Student: What is the target here, and what do we start from?
Target sequence: MDSIRITGMVFFGYHGVFAEEQKIGQRFYVNVELYLDLAAAALSDEVSDTVDYGQVYKLVRDIVEGEPKKLIEAVAGEISNRVFAEYPQVMRIVVEVIKPSAPVPGIFDQVSARLDRNRNRNSADLPVQDTGSEVHPSERS
Starting binder: MTVPELTENFRRIARPYVRRQRSLLRELAASSGGRDRRDIIREILRNYERFQGQFLLFLIQVSQVLEQ

In silico complex, binder last:
Amino acid sequence: MDSIRITGMVFFGYHGVFAEEQKIGQRFYVNVELYLDLAAAALSDEVSDTVDYGQVYKLVRDIVEGEPKKLIEAVAGEISNRVFAEYPQVMRIVVEVIKPSAPVPGIFDQVSARLDRNRNRNSADLPVQDTGSEVHPSERS
Amino acid sequence: MTVPELTENFRRIARPYVRRQRSLLRELAASSGGRDRRDIIREILRNYERFQGQFLLFLIQVSQVLEQ
């Protein structure tokens, strides 16, 4: 399936479960891949036939630089939800939110949350089936 | 652990990050070419980010001791 990728987005935010993270803040990296049919845009050369990745960048920035969340899973979830709401042609999104300064003892590069969501019309069609966990952040951070 | 013990432990953990940053700064000063410099600056940032994680952990640990 065709896609548009925006990788290496960098923002300063205050997400985290610890008060020290919420006061001091840290850098967050975001990668997004939007899956949609690009055949029309590839033929028409019209901006209206695709997703404006400049607007997606601003949407991501507003979320990551906005109200702090405890979990990077929740940040990724909000990005996914907002993209689906604002860009009907997006059929699937992969969102990765990276926390390079996670306050965890040990030797590693970074911690990240990666969400892979289909627009999933089945869940929207049958709300009584909301026992599945498509975007449920871990209670751990 | 006591606050003095946490502080000494953090100094021990911090030393390799300080050494690496100094080494990277020397490499930057000696470098030529824009691509080489950008790569070194990227490593400087990555080293800082890892250090910041350890520093936040230290602050969390001190706060937990002071709450007891």

Tutor: The target is 7,8-dihydroneopterin aldolase from Bacillales, an enzyme of folate biosynthesis. The binder is a 68-residue minibinder. Everything we discuss, from the structures to the calls of stronger or weaker, comes out of computation; no experiment stands behind any of it.

Student: What does the site look like?

Tutor: It mixes charge and grease. The target offers acidic Glu20, basic Arg27, and Ile24, Phe18 and Tyr29, plus a loop with Pro100, Ser101, Pro103, Pro105 and Asp109. The binder meets it with its second helix. In the starting model, the binder's Glu49 pairs with the target's Arg27 and also reaches Tyr29, Pro100 and Ser101. Arg50 pairs with Asp109, Gln52 hydrogen-bonds to Gly25 and Ser101, and Ser63 hydrogen-bonds to Glu20. Leu56, Leu57 and Ile60 supply the greasy contact.

Student: The first mutant is L45Y+L59D. Both leucines are on helix 2: Leu45 lightly touches the target's Arg27 and Tyr29, and Leu59 lightly touches Glu20 and Ile24. Weaker or stronger, by prediction: the binder with L45Y+L59D?

Tutor: Weaker, as modelled, so the starting design remains the working design. The model no longer places the binder with confidence, so there are no new contacts to read. One plausible reason is that Asp59 brings negative charge near the target's Glu20, but the two edits came together and can't be separated.

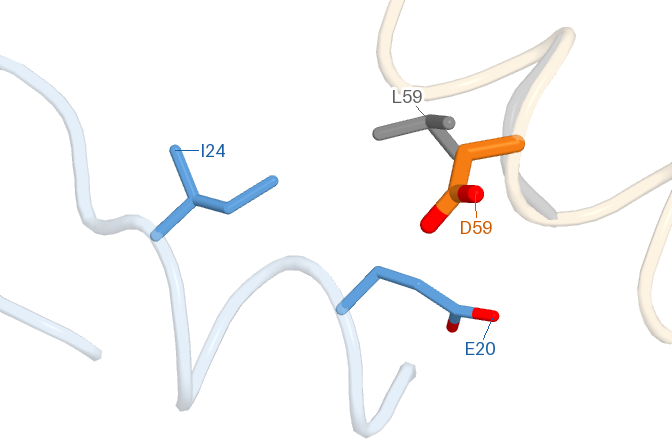
Close-up of L59D near the target's Glu20 and Ile24, with the old side chain in gray, the new one in orange and the target's residues in blue. These views use one predicted model apiece and draw its polar contacts as dashes; the text goes by what most predictions agree on, which may be fewer bonds.

Student: Next is L25K+L45M. Leu25 is on helix 1 with no lasting contact to the target; Leu45 has those light touches on Arg27 and Tyr29. Is the L25K+L45M variant predicted to strengthen or weaken binding to the target?

Tutor: Predicted to strengthen it, and both edits join the working design. Met45 now rests firmly against the target's Arg27, while Lys25 still meets nothing. Met45's long, flexible side chain may suit that spot, though the pair doesn't prove that it deserves the credit.

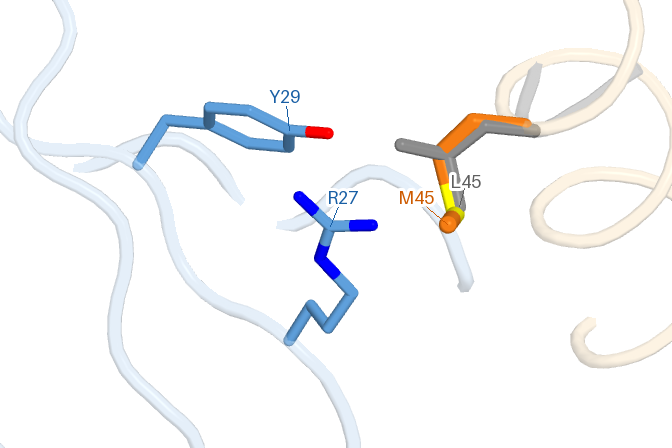
Close-up of L45M with the target's Arg27 and Tyr29.

Student: Now E49D. Glu49 has a salt bridge with the target's Arg27, a hydrogen bond to Tyr29, packing against Tyr29 and Pro100, and a backbone hydrogen bond to Ser101. Tell me whether the E49D variant gains or loses predicted affinity for the target.

Tutor: It gains predicted affinity, and Asp49 is carried forward. The shorter acid keeps the salt bridge and both hydrogen bonds, and now packs against Arg27 as well as Pro100. Nearby, Met45 picks up the target's Val10 and Leu56 picks up Glu21, while Gln52 loses its hydrogen bond to Ser101. Perhaps the smaller side chain lets the surroundings settle closer.

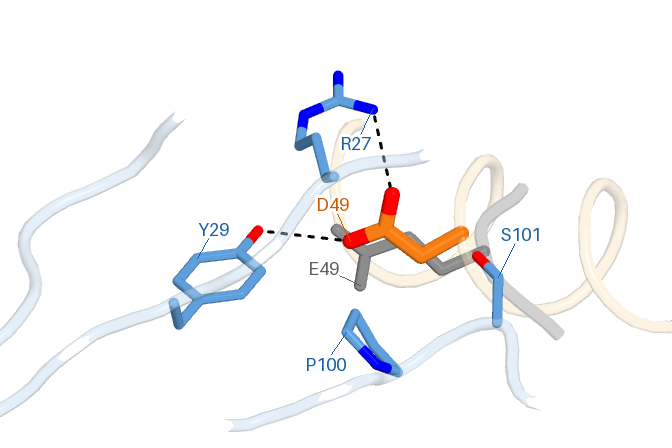
Close-up of E49D with the target's Arg27, Tyr29, Pro100 and Ser101.

Student: G53E is next. Gly53, mid-interface on helix 2, lies close to the target's Ser101 and Pro103 but makes only slight contact. Weaker or stronger in the model: the mutant with G53E?

Tutor: Much weaker, by prediction, so Gly53 stays. The binder loses its confident placement altogether. Glycine has no side chain, and the likely trouble is that glutamate puts bulk and charge where there is little room for either.

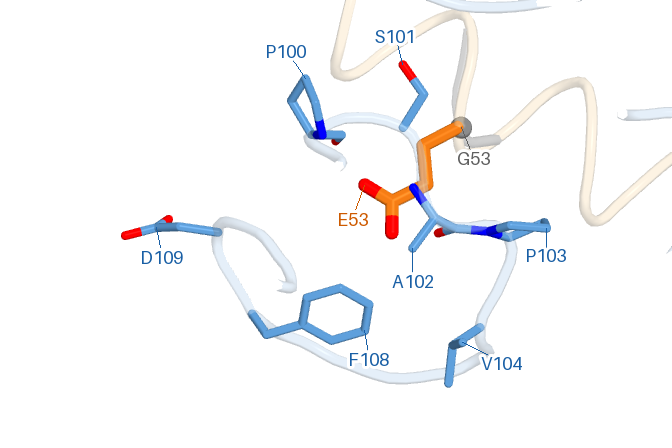
Close-up of G53E, laid onto the earlier design's pose, near the target's Ser101, Pro103 and neighboring loop residues.

Student: Then L56S. Leu56 packs against the target's Glu20, Glu21, Ile24 and Pro103. Is this variant predicted to strengthen or weaken binding?

Tutor: Predicted to weaken it, by a wide margin; the working design keeps Leu56. Again no trustworthy pose survives. Serine is small and polar, so it probably can't replace the greasy surface that leucine offers Ile24 and Pro103. This edit was made alone, so the result belongs to position 56.

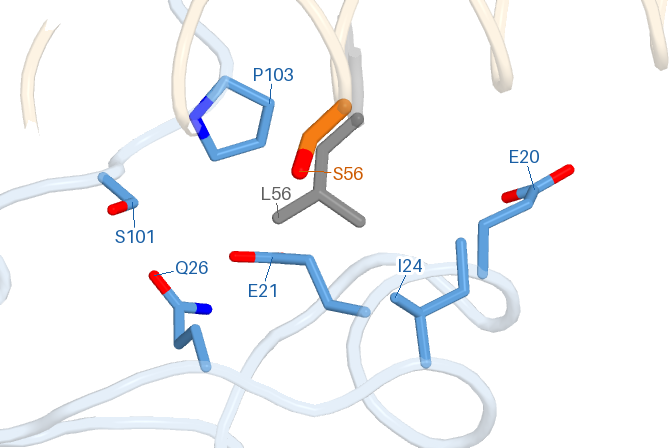
Close-up of L56S with the target's Glu20, Glu21, Ile24 and Pro103 among the residues drawn.

Student: What about Y48E? Tyr48, on helix 2, only grazes the target's Arg27. Does the mutant gain or lose predicted affinity?

Tutor: It gains, according to the prediction, and Glu48 enters the working design. It forms a salt bridge with Arg27, which now has acids at both 48 and 49 to pair with. Opposite charge is the simplest explanation. Asp49 also regains packing on the target's Tyr29, and Leu59 now packs on Ile24.

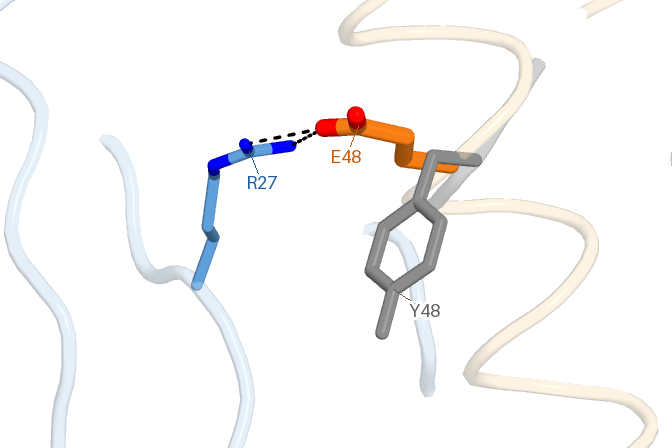
Close-up of Y48E with the target's Arg27.

Student: M1Q changes the binder's first residue, in a loop with no steady contact to the target. Weaker or stronger, as predicted?

Tutor: Neither; the prediction barely moves, and the working design keeps Met1. Gln1 doesn't reach the target either, which probably explains the indifference.

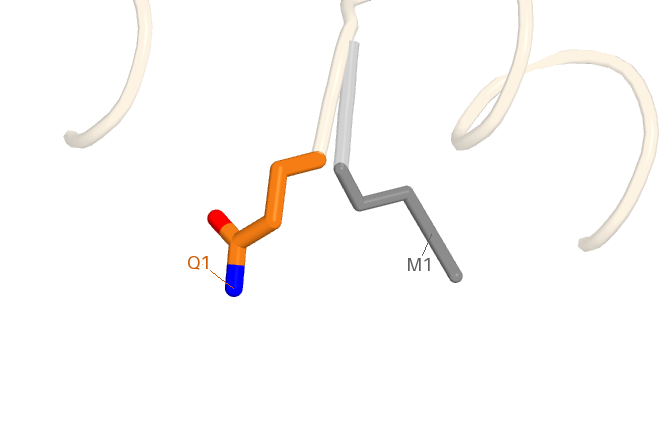
Close-up of M1Q, with no target residue near enough to be drawn.

Student: Now a double edit, M45D+D49N. Met45 packs against the target's Val10, Arg27 and Tyr29, and its backbone hydrogen-bonds to Arg27. Asp49 has its salt bridge to Arg27, hydrogen bonds to Tyr29 and Ser101, and packing on Arg27, Tyr29 and Pro100. Is the pair predicted to strengthen or weaken binding?

Tutor: Predicted to weaken it greatly; neither edit is kept. Asp45 does make a salt bridge with Arg27, but its packing is gone. Asn49 keeps hydrogen bonds to Arg27, Tyr29 and Ser101, yet loses the salt bridge and packs only on Pro100. Even a new salt bridge from the binder's Arg46 to the target's Asp109 doesn't compensate. The likely cost is lost greasy contact at 45, lost charge at 49, or both.

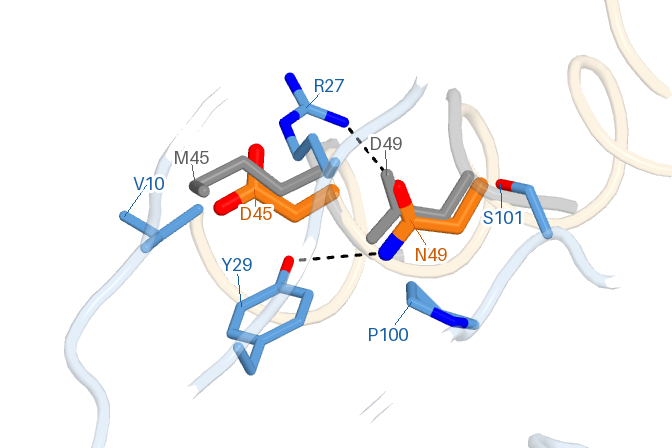
Close-up of M45D and D49N with the target's Val10, Arg27, Tyr29, Pro100 and Ser101.

Student: Suppose position 45 gets a large aromatic instead: M45W+I60M. Met45 has the contacts we just listed, and Ile60 packs on the target's Phe18, Glu20 and Pro103. Tell me whether this variant gains or loses predicted affinity.

Tutor: It loses a great deal of predicted affinity, and the working design is unchanged. Trp45 keeps Val10 and Arg27 but not Tyr29, and Met60 touches the same residues as Ile60 did. Leu56 also stops packing on the target's Gln26. Tryptophan's bulk may fit poorly, but these modest losses don't really account for so large a drop.

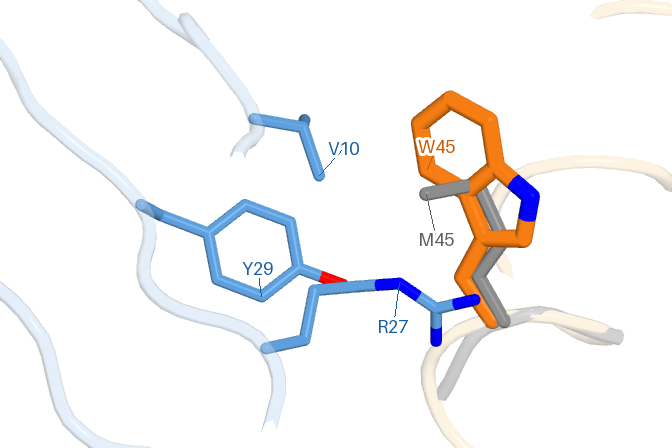
Close-up of M45W with the target's Val10, Arg27 and Tyr29.

Student: S23E is on helix 1, where Ser23 has no steady contact with the target. Weaker or stronger in the prediction?

Tutor: Neither, as modelled, so Ser23 stays. Glu23 makes no steady contact, and its added charge is probably too remote to matter.

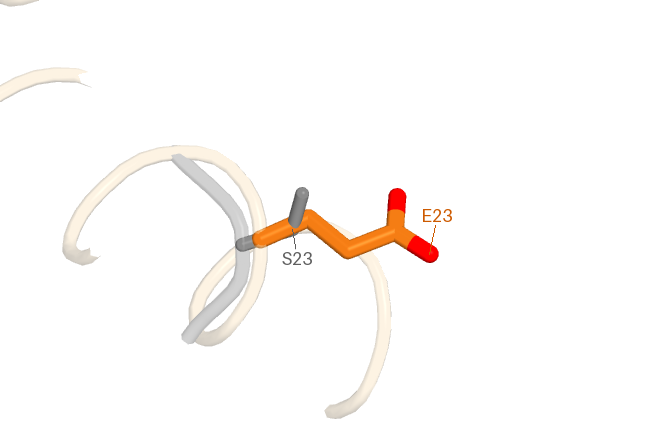
Close-up of S23E, with no target residue near enough to be drawn.

Student: E48M+L59K takes us back to helix 2. Glu48 has its salt bridge with the target's Arg27, and Leu59 packs on Glu20 and Ile24. Is the mutant predicted to bind more strongly or more weakly?

Tutor: Far more weakly, by prediction; both edits are dropped. The model finds no reliable pose. Met48 can't form a salt bridge, and Lys59 puts a charge where leucine met Ile24. Either could be responsible, and nothing here isolates one.

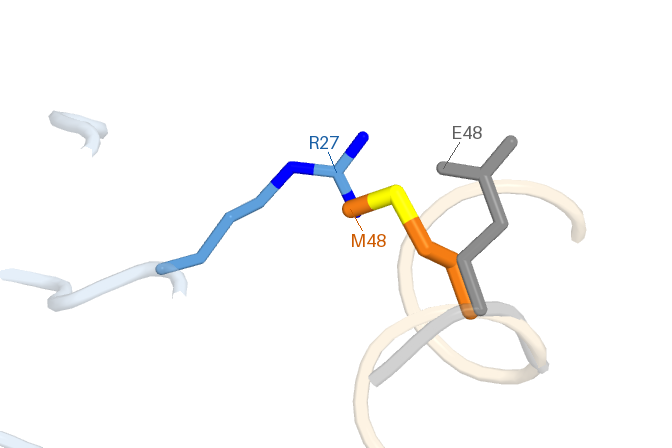
Close-up of E48M, laid onto the earlier design's pose, with the target's Arg27.

Student: And E27Q? Glu27 is on helix 1, without steady contact to the target. Does it gain or lose predicted affinity?

Tutor: Neither; predicted affinity is unchanged, and Glu27 stays. Gln27 touches nothing either. Leu59 loses its packing on Ile24 in this model, but the ranking hardly notices. Distance from the target is the likely reason.

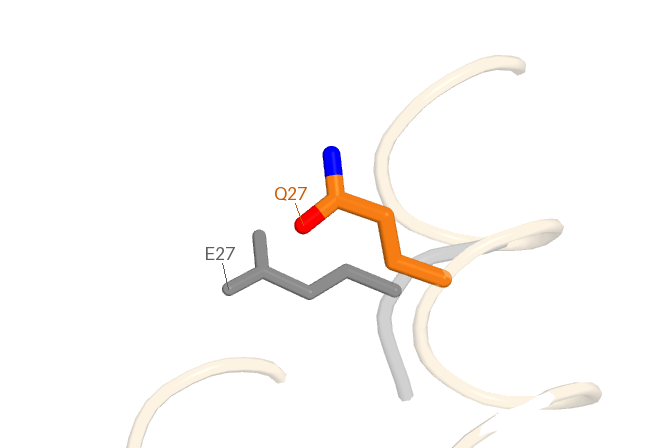
Close-up of E27Q, with no target residue near enough to be drawn.

Student: Next, L56K+L59F. Leu56 packs on the target's Glu20, Glu21, Ile24, Gln26 and Pro103; Leu59 packs on Glu20 and Ile24. Weaker or stronger, as computed?

Tutor: Much weaker, as computed, and both leucines remain. The confident pose disappears. Lys56 might have been expected to pair with Glu20 or Glu21, but any such attraction evidently doesn't rescue the mutant. Losing leucine's greasy contact at 56 is a likely part of it, though Phe59 may contribute too.

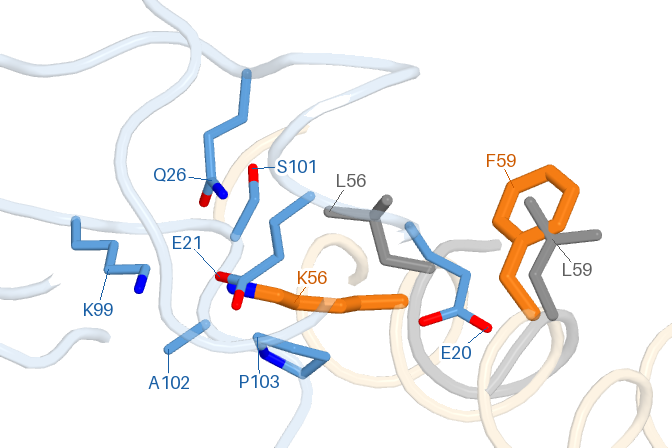
Close-up of L56K and L59F, laid onto the earlier design's pose, with the target's Glu20, Glu21, Gln26 and Pro103 among the residues drawn.

Student: R50H+L59I, then. Arg50 has a salt bridge with the target's Asp109, and Leu59 packs on Glu20 and Ile24. Is this variant predicted to strengthen or weaken binding?

Tutor: Neither; predicted binding stays about the same, and the working design is kept. His50 makes no steady contact, so the Asp109 salt bridge is gone. Ile59 still packs on Glu20, and the binder's Phe55 takes up contact with Ile24, while Leu56 lets go of Glu20. The salt bridge may matter little, unless the other changes offset its loss.

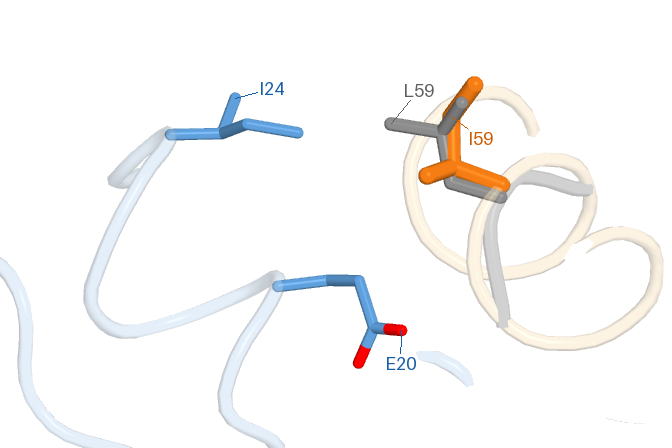
Close-up of L59I with the target's Glu20 and Ile24.

Student: Q52H next. Gln52's side chain hydrogen-bonds to the backbone of the target's Gly25, and it packs on Ser101. Does the mutant gain or lose predicted affinity?

Tutor: Neither, by prediction, so Gln52 stays. His52 keeps the Gly25 hydrogen bond and the Ser101 packing, and adds contact with Gln26. Both side chains are polar and can hydrogen-bond, which probably makes them interchangeable here.

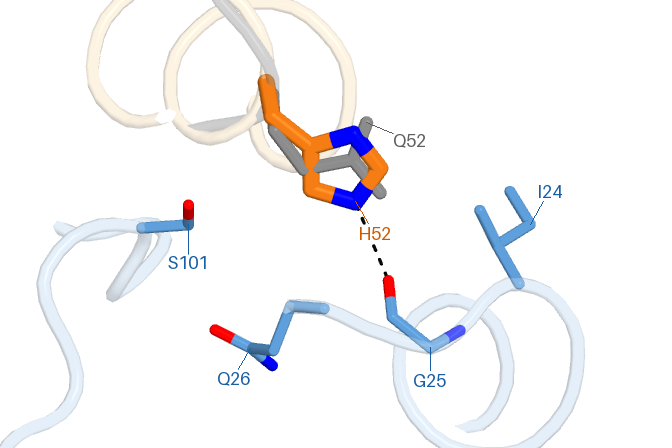
Close-up of Q52H with the target's Gly25, Gln26 and Ser101 among the residues drawn.

Student: Now D49Y+Q52R. Asp49 has the Arg27 salt bridge and its contacts with Tyr29, Pro100 and Ser101; Gln52 has the contacts you just described. Weaker or stronger in the model?

Tutor: Much weaker in the model, and neither edit is adopted. Tyr49 keeps the packing and both hydrogen bonds but can't form the salt bridge. Arg52 still packs on Ser101 but loses the Gly25 hydrogen bond. Met45 loses its packing on Val10, Arg27 and Tyr29, though Arg46 gains a salt bridge with Asp109. Lost charge pairing at 49 is a reasonable suspect, not a proven one.

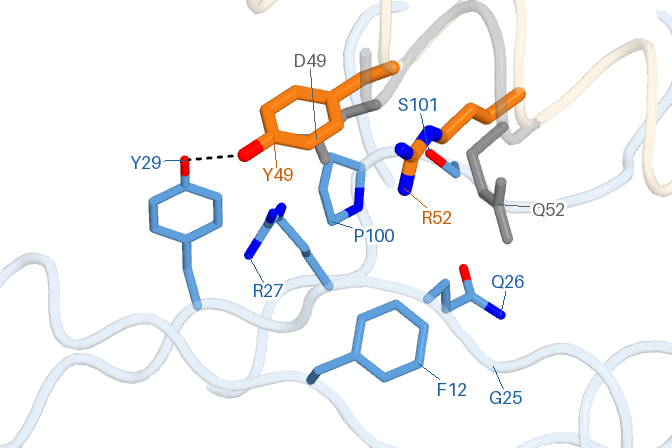
Close-up of D49Y and Q52R with the target's Gly25, Arg27, Tyr29, Pro100 and Ser101 among the residues drawn.

Student: So where does the working design end up?

Tutor: It is the start plus L25K, L45M, Y48E and E49D, and it is predicted to bind far better than the start.
Final binder: MTVPELTENFRRIARPYVRRQRSLKRELAASSGGRDRRDIIREIMRNEDRFQGQFLLFLIQVSQVLEQ

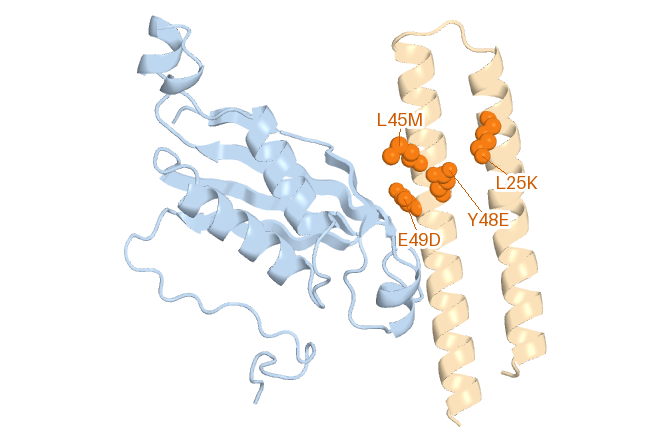
The whole final complex, with the target in pale blue, the binder in pale orange and the side chains that differ from the start as orange spheres.

Student: What does this target want from a binder?

Tutor: The predictions favor one helix that pairs acids with the target's Arg27 and lays grease along Ile24 and the prolines. Position 49 favors aspartate over glutamate; asparagine and tyrosine appear only in losing pairs. Position 48 favors glutamate over tyrosine. Position 45 seems to suit methionine, though it arrived with L25K, and tyrosine, aspartate and tryptophan there all sit in losing pairs.

Student: And further along the helix?

Tutor: Keep leucine at 56, since serine alone is costly. Position 59 tolerates leucine or perhaps isoleucine; aspartate, lysine and phenylalanine occur only in pairs that fail. Leu57 and Ile60 add greasy contact near Pro103, but 57 is untested and 60 changes only within a losing pair. Position 52 wants a polar side chain that can reach Gly25, either glutamine or histidine. Leave 53 as glycine, because glutamate there is very costly. Arg50's salt bridge looks dispensable, with some doubt, and Ser63's hydrogen bond to Glu20 is untested. Single edits at 1, 23 and 27, away from the target, change little. Above all, avoid trading greasy contact for charge in the middle of the helix, and avoid giving up the acids that face Arg27.